Scientist: The target is a GpE family phage tail protein from Betaproteobacteria, or possibly one domain of it. The site is mostly helical, with small and hydrophobic side chains bordered by polar ones. The starting design is an 89-residue minibinder.

Target sequence: MRHIHIRQPRAGDLLGVSIKDLLDIEMGALIQVLPKITTPRIRRSEAEQAPPAALIALGARVANLLIDGLQDAQRTMSDDSLRLPPAVEEAMADIATVFHWPMADLRALTIPELLTWHARARARACPDEQD

Starting binder sequence: MTNEEKLEILRESLDDLIEVGEEMSEEDGELLEELKEKVAEIEDADEAKEAAEEFAEENGGDPALPKYNLLKYIVLAFELEVERRERRR

Backbone model:
């Protein structure tokens, strides 16, 4: 496998893709995402033909990027209870509901940005629940 | 599939994982190289697979390793490649 750079995914890169499946290194999810975030670009047909070991290694790198993004968001918000959502659409919908952002802006968020704004949206929807 | 073919697949899978694993973690890369050396002396594919499974179990819980360390996937990679080649015949 050539030297492949994998960039941090944005929310738009993960539309229609299960984050849970990516964390489980599911080949189907990985094949969908790799063409969007790799340089040189790994085409879908190339991923479908690749040796399983190479795909698994790339999948581990993608999963680590998602976990790194979660950890960044946890530090930013000082909240270790934050978790990756099952899909980006869930977080995007909550953010749009609270802040009324257009989809183009939501799609451009990096994963740590998505998670921090999701946490901010949830805080506004449920402020001061000390009743 | 012959014993020799399975051994080749396991060793190739390890080489593939080492190449990428060194970019993820120096510790993961070092452990994969150690496993490669242990497996290189084994002439029976079933024994080599079992050795890899045991090595991963013994070392995969090390808190110094990254959460998605590659040791845990060597047997899966091996089995998937064996299946892929068996389907081609």
């Amino acid at each position: 496998m050539r030297h492949i750079h994998i960039r941090q995914p944005r929310a738009g890169d993960l539309l229609g893709v299960s984050i849970k499946d990516l964390l489980d290194i599911e080949m189907g999810a990985l094949i969908q995402v790799l063409p969007k975030i790799t340089t040189p670009r790994i085409r879908r047909s190339e991923a479908e033909q690749a040796p399983p070991a190479a795909l698994i290694a790339l999948g581990a790198r993608v999963a680590n990027l998602l976990i790194d993004g979660l950890q960044d968001a946890q530090r930013t918000m000082s909240d270790d209870s934050l978790r990756l959502p099952p899909a980006v659409e869930e977080a995007m919908a909550d953010i749009a509901t609270v802040f009324h952002w257009p989809m183009a802006d939501l799609r451009a968020l990096t994963i740590p940005e998505l998670l921090t704004w999701h946490a901010r949206a949830r805080a506004r929807a449920c402020p001061d629940e000390q009743d | 599939m012959t014993n020799e073919e399975k051994l080749e697949i396991l060793r190739e899978s390890l080489d593939d994982l080492i190449e990428v694993g060194e970019e993820m973690s120096e510790e993961d890369g070092e452990l994969l190289e150690e496993l490669k050396e242990k497996v290189a002396e084994i002439e029976d594919a079933d024994e080599a697979k079992e050795a890899a499974e045991e090595f991963a179990e013994e070392n995969g819980g090390d808190p110094a390793l990254p959460k998605y360390n590659l040791l845990k996937y060597i047997v899966l990679a091996f089995e998937l490649e064996v299946e892929r080649r068996e389907r081609r015949r």

Colleague: All structures and binding effects here are computational predictions, with no experimental measurement behind them. Each candidate is compared with the parent, the best design so far.

Scientist: Where does the binder sit?

Colleague: Its first helix lies along target Ala53, Ala57, Ala60 and Arg61. Its fourth covers target Leu23, Ile25, Pro52, Ile56 and Ala63.

Scientist: What happens when the binder takes Met24Asp, Lys67Met and Arg84Tyr?

Colleague: Computed binding goes down, with no reliable pose. Binder Met24 rests against target Ala60 and Arg61, while Lys67 and Arg84 only graze the target. A short, charged aspartate may cover that patch poorly, though the three effects can't be separated.

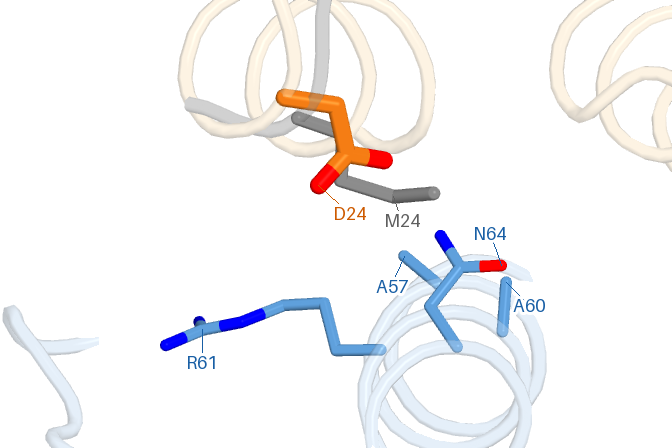
Met24Asp overlaid on the parent's pose near target Ala60 and Arg61, with the old side chain gray, the new one orange and target residues blue. In every panel, a dashed line is a polar contact in that particular model; the text goes by what most predictions agree on, which may be fewer bonds.

Scientist: And Glu19Asp, Tyr68Val and Ala77Lys?

Colleague: That candidate underperforms in silico, and its placement is uncertain. Binder Tyr68 hydrogen-bonds to the backbone of target Leu23 and touches Ala60 and Ala63; valine has neither the hydroxyl nor the reach. Lysine might also crowd target Ala53, where binder Ala77 sits.

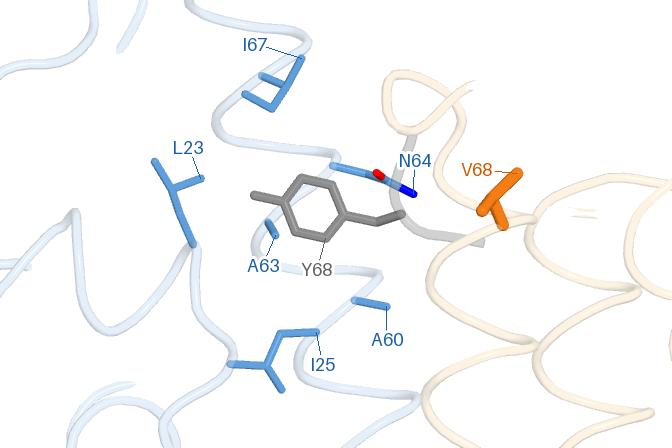
Tyr68Val overlaid on the parent's pose near target Leu23, Ala60 and Ala63.

Scientist: What about Arg84Gln alone?

Colleague: Computed binding is essentially unchanged, so the parent stays. Binder Arg84 skims target Gln49, Pro51 and Pro52, and glutamine skims only Pro52. The positive charge seems to contribute little at this edge.

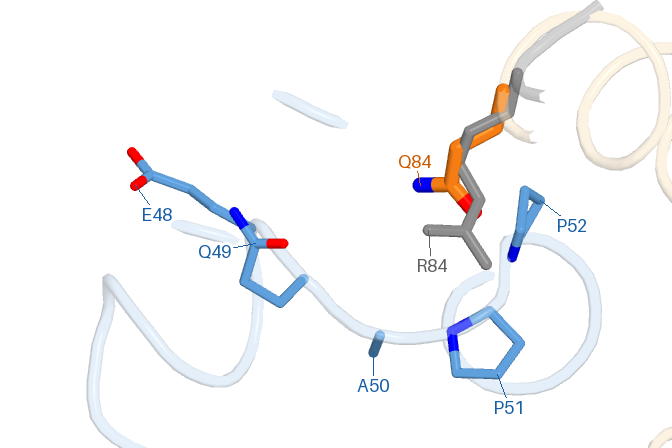
Arg84Gln beside target Gln49, Pro51 and Pro52.

Scientist: Suppose Arg84Gln comes with Ser13Thr, Glu23Ala and Glu81Asn.

Colleague: It scores below the parent, without a dependable pose. Since Arg84Gln is neutral alone, suspicion falls on the others. Alanine can't keep binder Glu23's salt bridge to target Arg61, but the substitutions next to target Ala53 and Pro52 could also matter.

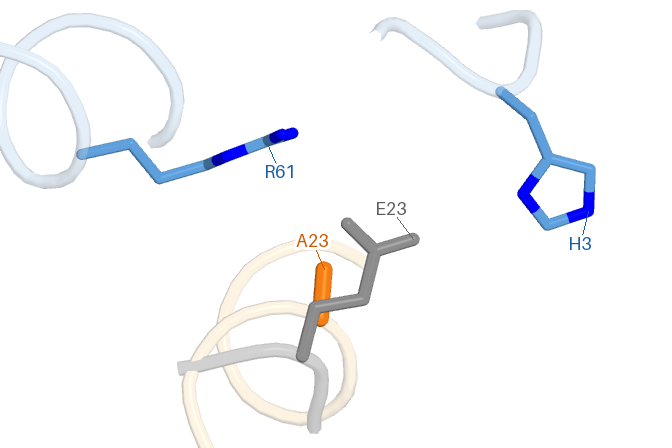
Glu23Ala overlaid on the parent's pose near target His3 and Arg61.

Scientist: How do Met24Tyr, Asn69Leu and Leu76Met fare?

Colleague: Computed binding goes up sharply, and this becomes the parent. Binder Tyr24 keeps methionine's contacts with target Ala60 and Arg61 and adds a hydrogen bond to Asn64, as a ring with a polar tip can. Binder Met76 extends from target Ile56 to Ile25, while Leu69 makes no lasting contact. Binder Glu19 and Val20 also pick up target Met1. Broader coverage plausibly helps, but the credit is shared.

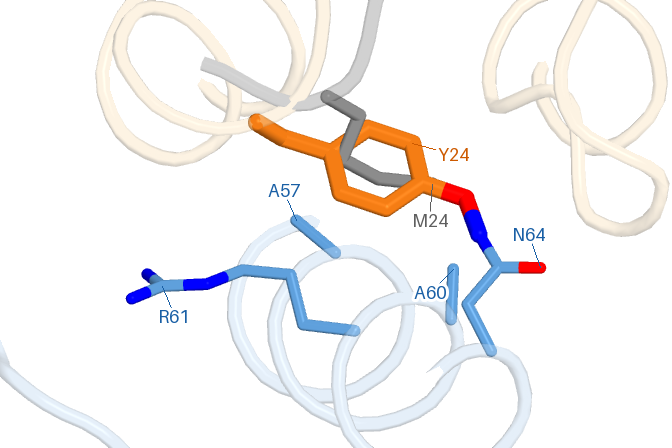
Met24Tyr beside target Ala60, Arg61 and Asn64.

Scientist: What do Asp16Glu, Pro66Ile and Tyr68Arg do?

Colleague: The result is expected to be a much weaker binder, with no settled pose. In this parent, binder Tyr68 lies against target Leu23, Ile25, Ala60, Ala63, Asn64 and Ile67, a largely nonpolar setting that probably disfavors arginine. Losing the proline could also alter the binder's backbone.

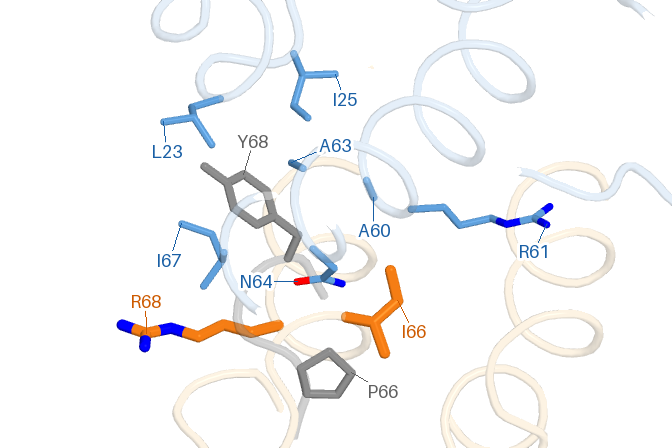
Tyr68Arg and Pro66Ile overlaid on the parent's pose near target Leu23, Ile25, Asn64 and Ile67.

Scientist: And Tyr24His by itself?

Colleague: It underperforms the parent in silico. Histidine hydrogen-bonds to target Asp68 and touches Asn64, but leaves Ala60 and Arg61. The pose shifts, and binder Asp16 and Leu17 lose target Ala53. The new hydrogen bond apparently doesn't make up for what the larger ring provides.

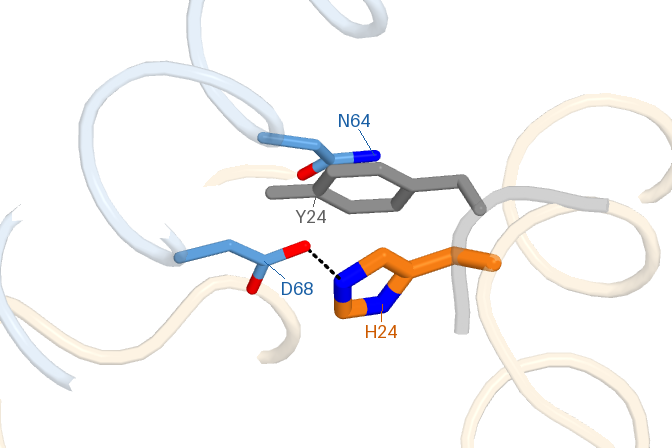
Tyr24His near target Asn64 and Asp68, with the parent overlaid on the new pose.

Scientist: What comes of Phe78Tyr with Leu80Ala?

Colleague: Computed binding goes down. Binder position 78 has no persistent target contact either way. Binder Ala80 still touches target Pro52, but Arg84 no longer does. Thinner coverage of that proline is a possible cause.

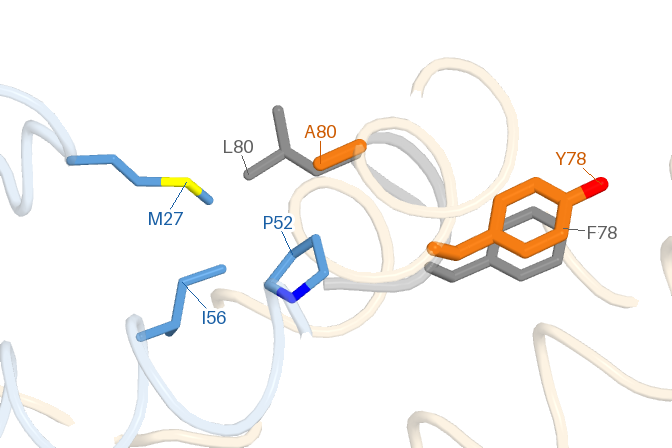
Leu80Ala and Phe78Tyr, with target Met27, Pro52 and Ile56.

Scientist: How about Ser13Asp?

Colleague: That single substitution scores far below the parent and leaves the pose unresolved. Binder Ser13 only brushes target Ala53, so the contacts explain little. Perhaps a carboxylate is costly so near a nonpolar surface.

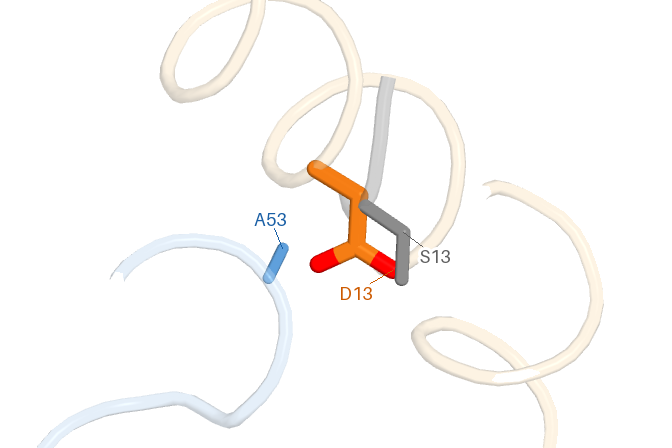
Ser13Asp near target Ala53.

Scientist: What about Tyr68Arg with Ala77Gly and Arg84Tyr?

Colleague: Computed binding drops steeply, and no trustworthy pose emerges. Binder Tyr68's ring is again removed. Glycine also takes away the methyl group facing target Ala53 and tends to destabilize helices, so the arginine may not be solely responsible.

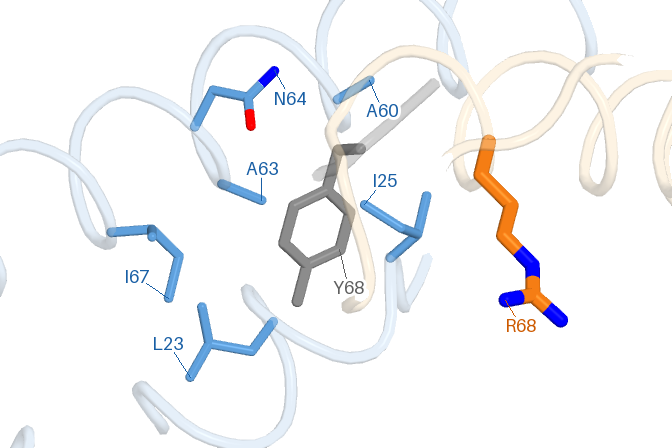
Tyr68Arg overlaid on the parent's pose near target Leu23, Ile25, Ala60 and Ala63.

Scientist: What does Glu50Lys do?

Colleague: It outperforms the parent in silico and replaces it. Neither side chain, on the binder's third helix, steadily touches the target. Elsewhere, binder Tyr24 leaves target Ala60 and Asn64 and hydrogen-bonds to the backbone of Ile4, while binder Lys67 gains a backbone hydrogen bond to target Asn64. The charge reversal presumably acts indirectly; the contacts don't show how.

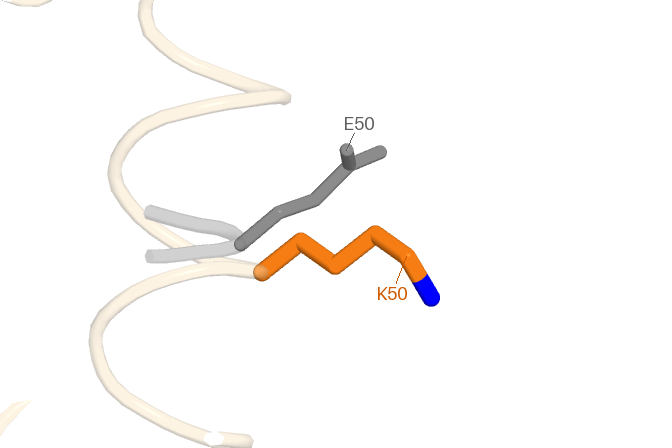
Glu50Lys, with no target residue close enough to draw.

Scientist: And Pro66Ala with Leu80Gln?

Colleague: This candidate is expected to be a far weaker binder, and its position is unclear. Binder Leu80 covers target Met27 and Pro52, and glutamine is more polar. Binder Pro66 hardly reaches target Asn64 but may shape the start of its helix. Either substitution could be the cause.

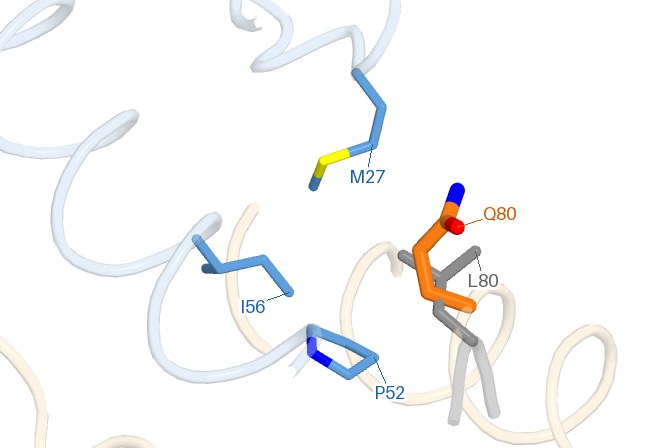
Leu80Gln beside target Met27, Pro52 and Ile56.

Scientist: How about Asp16Leu, Phe78Tyr, Leu80Gln and Arg84Trp?

Colleague: Computed binding goes up, and all four carry forward. Binder Leu16 puts a hydrophobic side chain in place of a charge against target Ala53. Binder Trp84 spans target Pro51 and Pro52, and aromatic rings often sit well on prolines. Binder Gln80 touches target Pro52 and Ile56, so glutamine is tolerated in this company, while Tyr78 stays off the interface. The pose also shifts, bringing binder Leu17 onto target Ala57 and binder Val20 onto target Ala60 and Arg61. No single substitution can claim the gain.

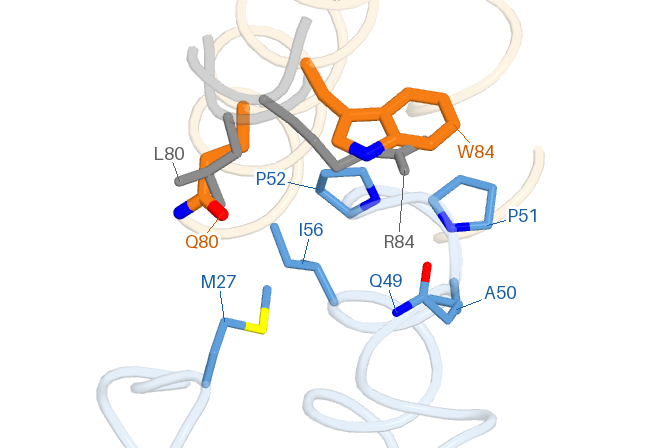
Arg84Trp and Leu80Gln beside target Pro51, Pro52 and Ile56.

Scientist: What happens with Ser13Ile and Glu81Trp?

Colleague: The pair underperforms badly in silico, with no credible pose. Binder Glu81 now hydrogen-bonds to the backbone of target Ala53, which tryptophan is unlikely to reproduce. Both substitutions add bulk near that alanine, so crowding is possible too.

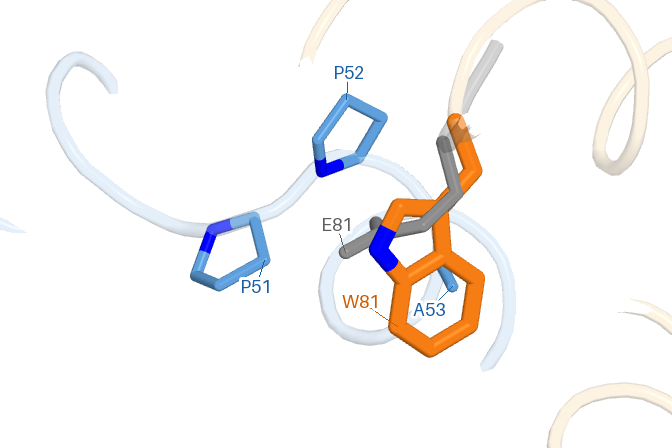
Glu81Trp overlaid on the parent's pose near target Pro51, Pro52 and Ala53.

Scientist: And Leu16Lys, Leu17Ile and Tyr73Phe?

Colleague: They score far below the parent. Binder Tyr73 hydrogen-bonds to the backbone of target Leu23 in the current pose; phenylalanine loses that bond and the contact with target Ala63. Binder Lys16 lays a charged side chain across target Ala53, Ala54 and Ala57, while Ile17 keeps target Ala57. Binder Tyr24 also loses its hydrogen bond to target Asp68, which it has in this parent. Any of these changes might contribute.

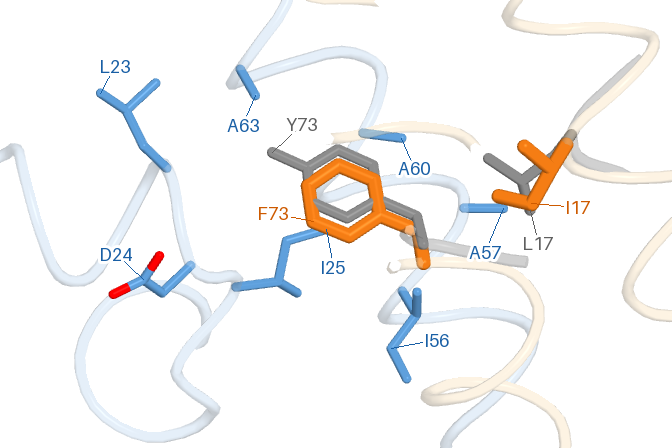
Tyr73Phe and Leu17Ile near target Leu23, Ile25, Ala57 and Ala63.

Scientist: What about Leu31Ile with Lys67Thr?

Colleague: That is expected to be a stronger binder, and it becomes the parent. Neither binder position holds a steady target contact before or after, so the interface offers no explanation.

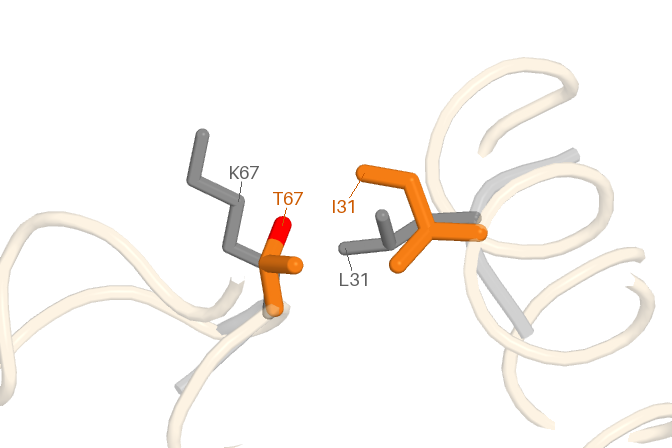
Leu31Ile and Lys67Thr, with no target residue close enough to draw.

Scientist: How do Leu16Ile, Val20Ser, Leu70Glu and Glu81Asp fare?

Colleague: Computed binding falls a long way, and the pose is undetermined. Serine likely can't match binder Val20's nonpolar contact with target Ala57, Ala60 and Arg61. Binder Glu70 would bring charge near target Ala60, and binder Asp81 may be too short to reach target Ala53's backbone. Their shares are unknown.

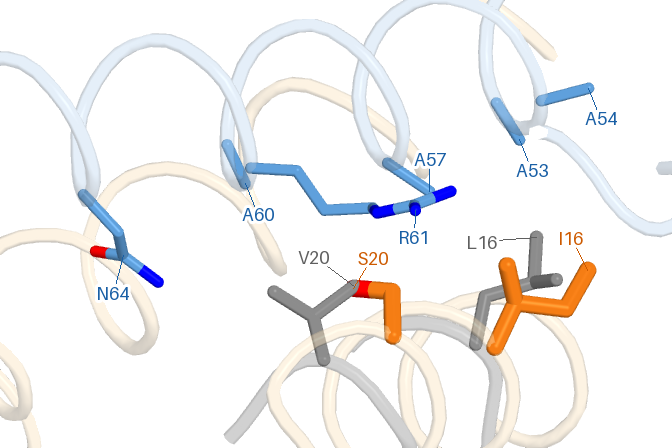
Val20Ser and Leu16Ile overlaid on the parent's pose near target Ala53, Ala57, Ala60 and Arg61.

Scientist: And Glu23Ala, Tyr24Trp and Ala77Val?

Colleague: In silico, that candidate underperforms by a wide margin. Binder Ala23 gives up the salt bridge to target Arg61, and binder Trp24 trades the hydrogen bond to target Asp68 for contact with Ala60 and Ile67. Binder Val77 still meets target Ala53 and Ile56, but binder Leu17 and Val20 come off target Ala57. A new salt bridge from binder Lys72 to target Asp24 evidently doesn't compensate.

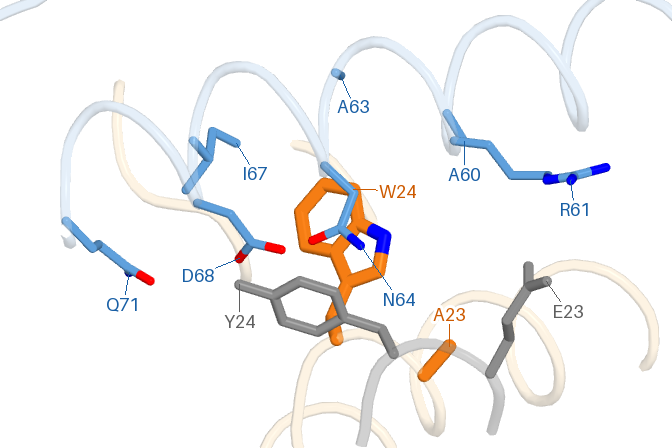
Tyr24Trp and Glu23Ala near target Arg61, Asn64, Ile67 and Asp68.

Scientist: What does Leu16Phe do alone?

Colleague: It scores far below the parent. The ring reaches target Ala57 as well as Ala53, but binder Leu17 loses its contact with that same Ala57. Phenylalanine seems to displace its neighbor, suggesting limited room here.

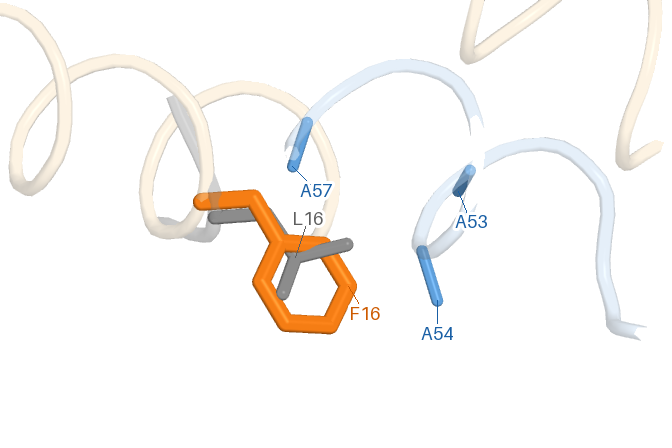
Leu16Phe beside target Ala53, Ala54 and Ala57.

Scientist: Which design comes out best overall?

Colleague: The one made by adding Leu31Ile and Lys67Thr. It also carries Asp16Leu, Met24Tyr, Glu50Lys, Asn69Leu, Leu76Met, Phe78Tyr, Leu80Gln and Arg84Trp. It is expected to be a much stronger binder than the starting design, and its interface is predicted with confidence.

Final binder sequence: MTNEEKLEILRESLDLLIEVGEEYSEEDGEILEELKEKVAEIEDADEAKKAAEEFAEENGGDPALPTYLLLKYIVMAYEQEVEWRERRR

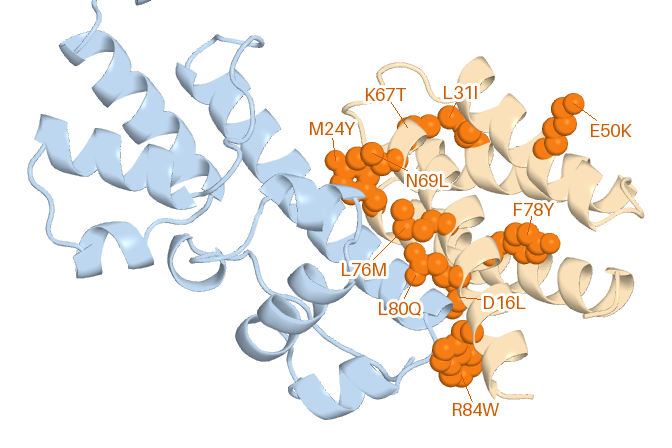
The final complex, with the target pale blue, the binder pale orange and side chains that differ from the start as orange spheres.

Scientist: So what does this target want from a binder?

Colleague: The predictions favor medium aliphatic side chains on the first helix: binder Leu16, Leu17 and Val20 over target Ala53, Ala57 and Ala60. Beside them, they favor binder Glu23 paired with target Arg61, and a tyrosine at binder position 24 reaching target Asp68.

On the fourth helix, binder Tyr73 and Glu81 hydrogen-bond to the backbone of target Leu23 and Ala53, respectively. Binder Met76, the small Ala77 and Gln80 gather around target Ile56, Trp84 covers target Pro51 and Pro52, and Pro66 meets target Ile67. Much of this rests on grouped substitutions, and some gains arise away from the interface.

The clearest things to avoid in the binder are aspartate at 13, phenylalanine at 16 and histidine at 24, each of which lowers computed binding alone. Less certainly, the predictions disfavor removing Glu23, Glu81, Pro66 or Tyr73's hydroxyl, replacing Tyr68, which is central in the earlier poses, and placing charge over the target's alanines.